# Reshaping a nanobody against a nematode DB domain

The surface this nanobody covers is part helix, part loop, with greasy side chains bordered by polar ones. It belongs to a Rhabditida protein containing a DB domain, a domain of unknown function.

Target: MKCCKERNVDVKCESRCNFDILSRRVLMAMFIGSDPCPQNHGRDLMLCAAQKLDHTACCKLKGVSRTAAGEKCLGFCRMTVDNRFQIDLSMLPCWAVLNDIKDCFKEEIILKVS

Starting nanobody: QVQLVESGGGSVQAGGSLRLSCAASGVISSLNHMGWFRQAPGKQREFVAAIDLKDGTTYYADSVKGRFTITRDNAKNTMYLQMDSLKPEDTAVYYCNAQRPQPFGFPKSYWGQGTQVTVSS

Predicted complex (target, then binder):
């Protein structure tokens, strides 16, 4: 929430300012433009979900590249402010590993609190 | 800036076949994917098939793999969906989709008006 407010996301996007963005339903809705949150806020939402950090090491350990999309799925793990990751239909197999990616984002939060 | 016109829908008995067409016009040179989605009454629009416009790679939803084939005629800027072994659950409005990449994040999507496919038992 705090991250998304700092980036001035549309009010329709505020409910996605957590790991909700990494659900199959929400990603598909945003991907096709049917979600109330405008597609142009996708960068801000992904950056905030990943806490602007690179989680690639964790994602590799969880086998995120095991899908038919291969290493393309690691782009979801590498959400830094200088990231130019473009999402397209070739990444649909990555939805099979969304929970692993979410786990990597959650592990960073746990470490910071601990 | 992109116009998509679907055709080829209609009614068919289960086990039959249909071929959908989608003609693209307008500012199409920067598109990177085209595909088909479908929406049955009361349900969310769902992915069916897509093709990468640069390298020709195809993608299919599990529910249609082995039955549907997506192809493209580059000369006509037209994409096709061959639907074989049709089932009543394939009944839906089928939408053509085209996508333009954005600097990062989600692509810009363009949609056709849809074509009805009805499969009777």

The binder's framework lies against the target's Met28, Ile32, Leu89 and Leu92, while its CDR3 loop reaches Phe31 and the loop around Ile87. Numbering is sequential along each chain, rather than by an antibody scheme.

All structures and binding effects here are predictions, and experiments might show otherwise. Each design is compared with the template, the best sequence so far.

## 1. A50V

Modelled with the target, A50V seems a weaker binder. Ala50, in CDR2, rests against the target's Leu89. Valine adds bulk that may not fit these surroundings, though the complex is too uncertain to show its contacts.

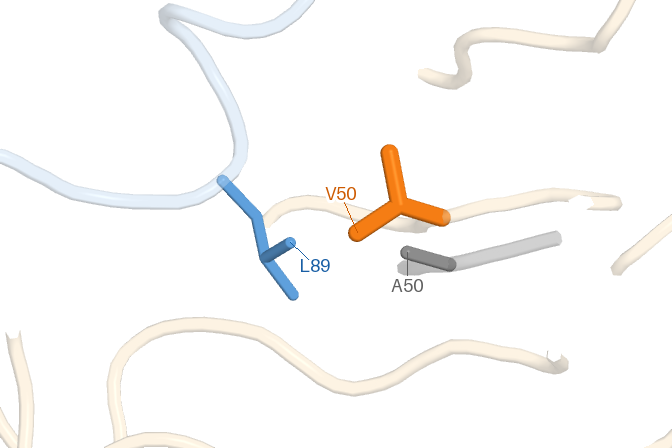
A50V beside the target's Leu89, with the old side chain gray, the new one orange and target residues blue. Dashes in these pictures mark polar contacts in a single prediction; only those that persist from model to model count as bonds in the text.

## 2. P107I+S109G

Against the template, P107I+S109G likely loses on binding. In CDR3, Pro107 touches the target's Phe31 and makes a backbone hydrogen bond to Gln39, while Ser109 bonds to Phe31's backbone. No reliable pose emerges. Losing proline's rigidity and gaining a glycine may loosen the loop.

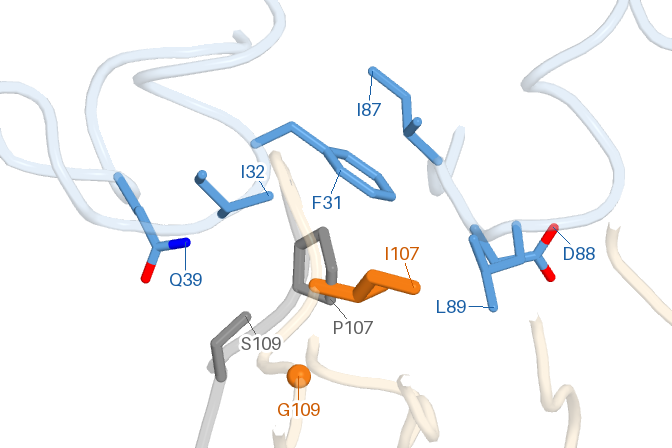
P107I+S109G near the target's Phe31, Gln39 and Ile87.

## 3. Y59H+F104V

Y59H+F104V is predicted to bind about as well as the template. His59, in CDR2, keeps tyrosine's contact with the target's Ser90, and Val104, in CDR3, keeps phenylalanine's with Arg43 and Arg84. Neither original ring appears essential, but the template stays.

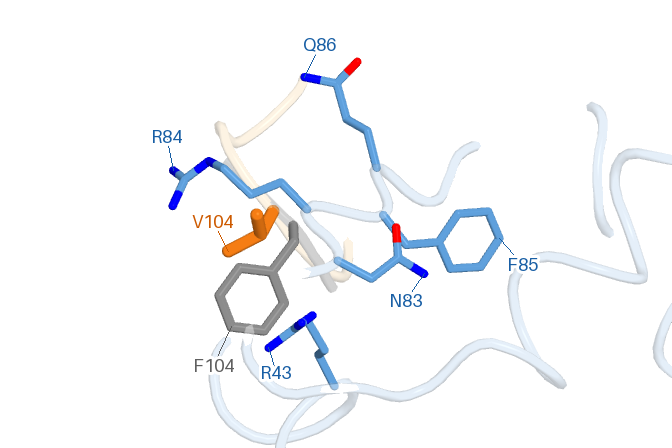
F104V near the target's Arg43 and Arg84.

## 4. A50L+P103I

Predicted affinity goes down for A50L+P103I. Leucine might crowd the target's Leu89. Pro103 only grazes the target's Arg84 and Gln86, but could help shape CDR3. Without a dependable complex, the cause stays open.

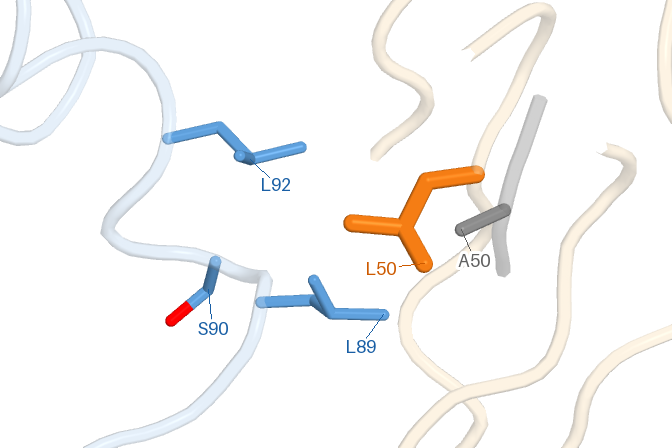
A50L near the target's Leu89, Ser90 and Leu92.

## 5. Y59R+P103Y+P107D

For Y59R+P103Y+P107D, the prediction is a major setback, with no trustworthy pose. Tyr59, beside the target's Ser90, becomes charged, and CDR3 loses both prolines. An aspartate would plausibly be a poor partner for the target's Phe31, though any of these mutations could contribute.

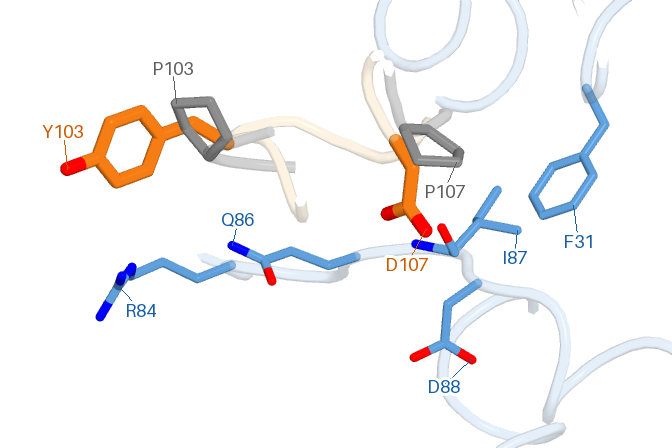
P107D and P103Y near the target's Phe31, Arg84 and Gln86.

## 6. F106W+P107G

The modelled F106W+P107G variant appears to bind more weakly. The binder's Phe106 nestles among the target's Leu27, Met30, Phe31, Gly42 and Ile87. Tryptophan may be too large there, or glycine too flexible next door. The new arrangement is too uncertain to tell.

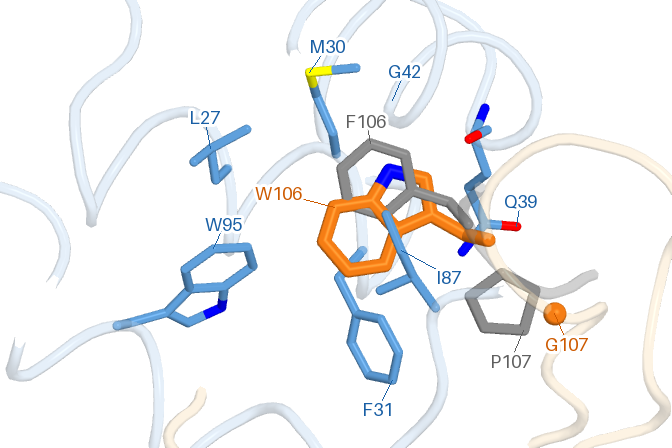
F106W+P107G near the target's Leu27, Met30, Phe31 and Ile87.

## 7. F106H+P107Y

F106H+P107Y likely binds far worse than the template, and no convincing complex forms. Polar histidine may suit Phe106's greasy pocket poorly, while tyrosine replaces the compact proline that meets the target's Phe31.

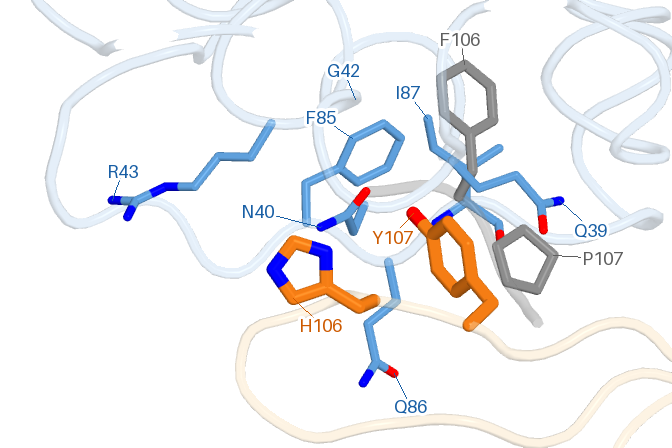
F106H+P107Y laid onto the earlier design's pose, near the target's Gln39, Arg43 and Ile87.

## 8. Q99S

Q99S behaves as the template's equal in the predictions. Gln99, in CDR3, touches the target's Phe31 and Leu89, whereas serine just brushes Leu89. Hydrogen bonds are gained and lost elsewhere, perhaps cancelling out. The mutation is not kept.

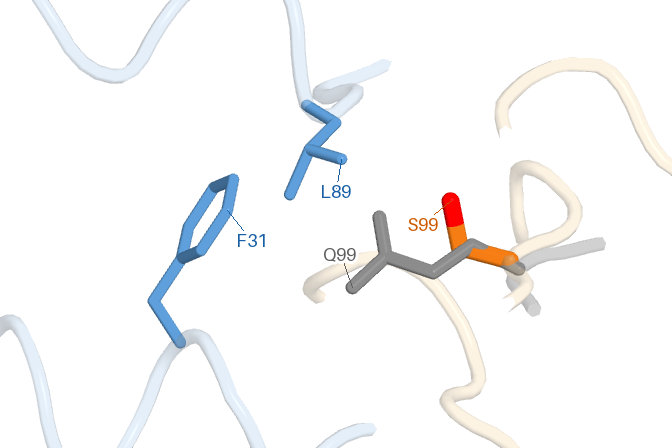
Q99S beside the target's Phe31 and Leu89.

## 9. F104M+G105W

Computed affinity is flat for F104M+G105W. Gly105 bonds through its backbone to the target's Phe85 and Ile87. Tryptophan still bonds to both and reaches into a pocket lined by Met46, Phe76 and Met79. However, Met104 trades the target's Arg43 and Arg84 for Asn40 and Gln86, and the binder's Pro107 loses its bond to Gln39. These shifts may offset the added packing, and the template stands.

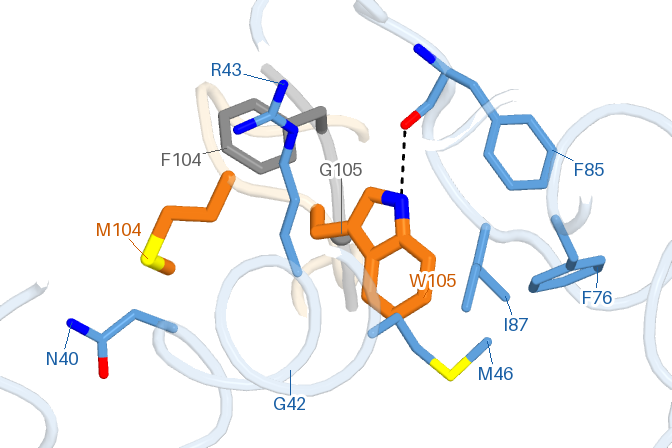
F104M+G105W near the target's Asn40, Met46, Phe76 and Phe85.

## 10. Q102R+F104S

Q102R+F104S is a predicted improvement and becomes the template. In CDR3, Arg102 keeps glutamine's backbone bond to the target's Gln86, while Ser104 touches Arg84 but leaves Arg43. A small polar residue may suit this charged rim, but the contacts don't explain the gain, and neither mutation can be credited alone.

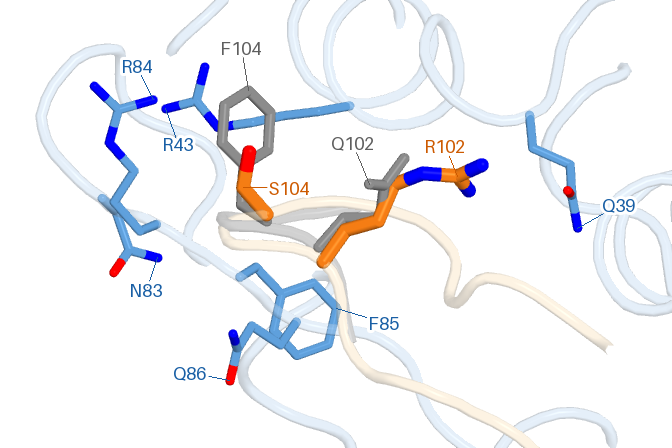
Q102R+F104S near the target's Arg43, Arg84 and Gln86.

## 11. Q99V

In the modelled complex, Q99V seems to weaken binding. Valine touches the target's Leu89, as glutamine does in this template. Elsewhere, the binder's Pro107 gains Ile87 and Phe106 loses Leu27. Neutral designs also lose that Leu27 contact, so the cause is unclear.

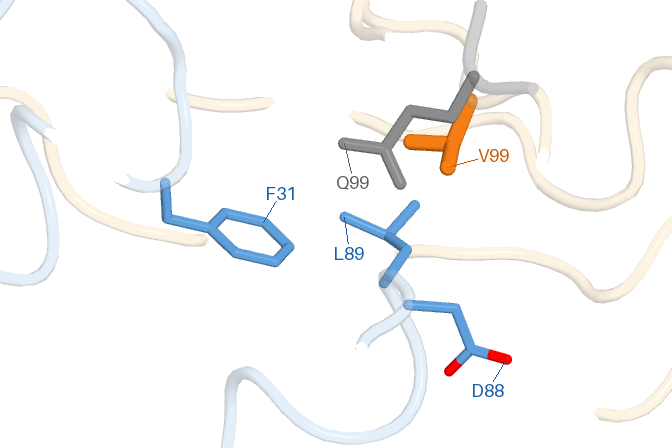
Q99V near the target's Phe31, Asp88 and Leu89.

## 12. N32D

N32D likely falls behind the template on binding. Asn32, in CDR1, skims the target's Asp88, while aspartate makes no lasting contact, possibly because like charges repel. CDR3 also loses hydrogen bonds to the backbones of the target's Phe31 and Phe85.

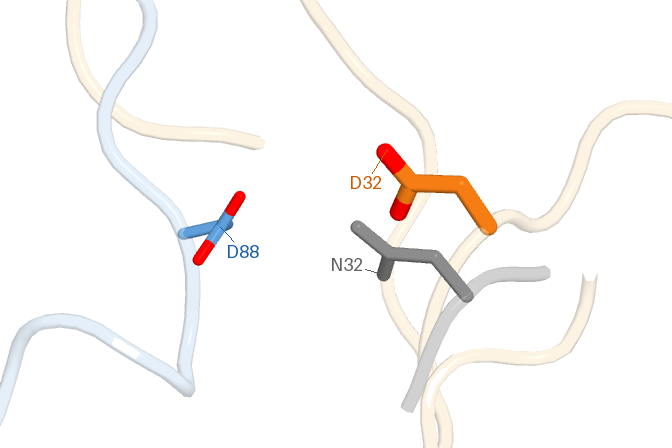
N32D near the target's Asp88.

## 13. G105L

G105L is computed to be an improved binder and becomes the template. Where glycine offers only backbone, leucine tucks against the target's Gly42, Arg43, Met46, Phe85 and Ile87. The backbone bond to Ile87 survives, though the one to Phe85 goes. The binder's Arg102 now bonds to Gln39 and Ser104 to Arg43, while Pro107 and Ser109 lose their hydrogen bonds. Filling this largely hydrophobic pocket probably drives the gain.

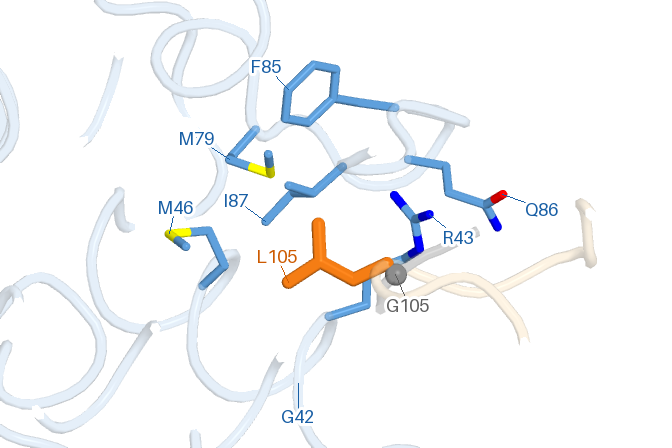
G105L among the target's Gly42, Arg43, Met46, Phe85 and Ile87.

## 14. A50V

On the updated template, predicted affinity drops with A50V. Valine meets the target's Leu89 as alanine does, but the binder's Tyr59 moves from Ser90 to Pro93, and its Gln44 loses Arg25 and Met28. The extra bulk may nudge the nanobody out of position in this setting.

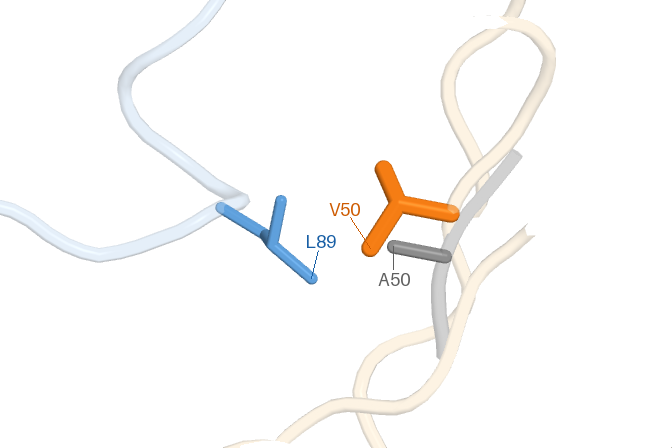
A50V beside the target's Leu89.

## 15. H33N+L105W

H33N+L105W comes out as a large predicted setback. In CDR1, His33 touches the target's Asp88 and Leu89, but asparagine keeps only Leu89. Trp105 extends to the target's Phe76 and Met79, while the binder's Ser104 loses its bond to Arg43. Tryptophan is tolerated in design 9, so the cost could lie in losing the histidine, the leucine or both.

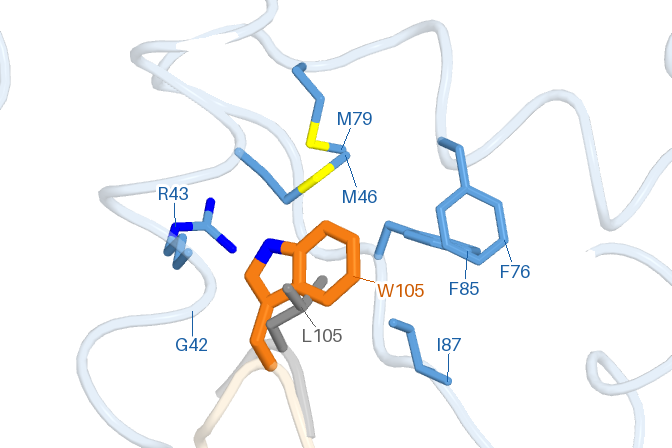
L105W near the target's Met46, Phe76 and Met79.

## 16. H33F+A50V+Q99S

Modelled with the target, H33F+A50V+Q99S seems a stronger binder, and all three mutations are kept. Phe33 holds histidine's contacts with the target's Asp88 and Leu89 and adds Ser90. Val50 stays against Leu89, while Ser99 gives up glutamine's bond to that residue's backbone and scarcely reaches it.

On earlier templates, A50V alone is unfavorable and Q99S alone is neutral. Phenylalanine may supply the gain, or shrinking residue 99 may make room for the larger residues around Leu89. No variant separates these possibilities.

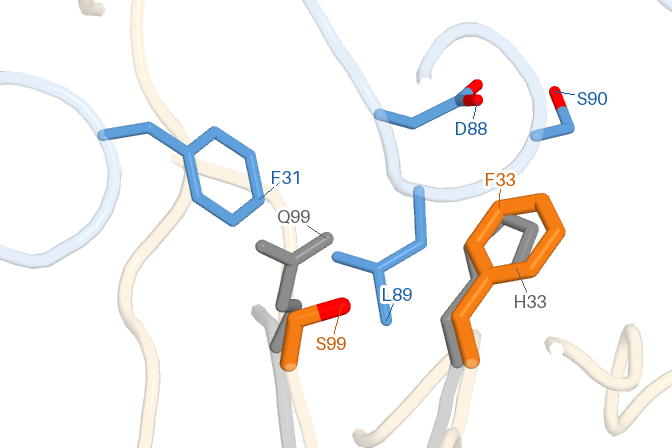
H33F and Q99S near the target's Phe31, Asp88, Leu89 and Ser90.

## What this target wants

Design 16 is the best overall, carrying H33F+A50V+Q99S+Q102R+F104S+G105L. It has a confidently modelled interface and is predicted to bind far better than the starting nanobody.

Final nanobody: QVQLVESGGGSVQAGGSLRLSCAASGVISSLNFMGWFRQAPGKQREFVAVIDLKDGTTYYADSVKGRFTITRDNAKNTMYLQMDSLKPEDTAVYYCNASRPRPSLFPKSYWGQGTQVTVSS

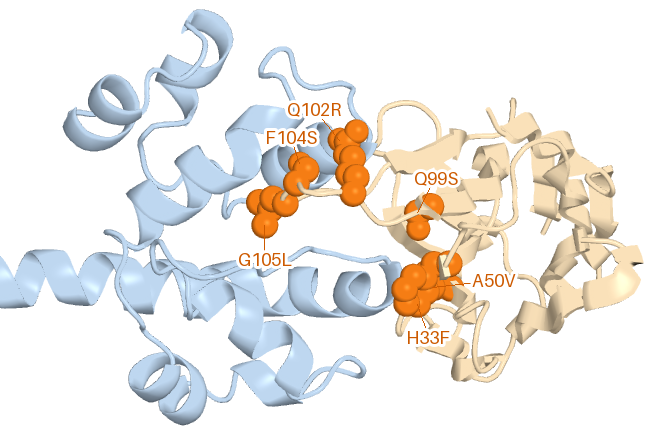
The final complex, with the target pale blue, the binder pale orange and side chains that differ from the start as orange spheres.

The predictions favor a hydrophobic center in CDR3: Leu105 against the target's Met46, Phe85 and Ile87, with Phe106 and Pro107 against Phe31. At the polar rim, they favor Arg102 and Ser104 as a pair, bonding to the target's Gln39 and Gln86.

Around the target's Leu89, they favor aromatic Phe33 together with Val50 and small Ser99. The binder's Phe37, Gln44, Arg45, Phe47 and Trp111, never varied, cover the helical surface that includes Met28, Ile32 and Leu92.

They disfavor aspartate at binder position 32, valine at 99, and valine at 50 on its own. Replacing Pro103, Phe106 or Pro107 also looks risky, though each is changed only in combination. Tryptophan at 105 touches more of the target than leucine, yet neither design carrying it improves predicted binding.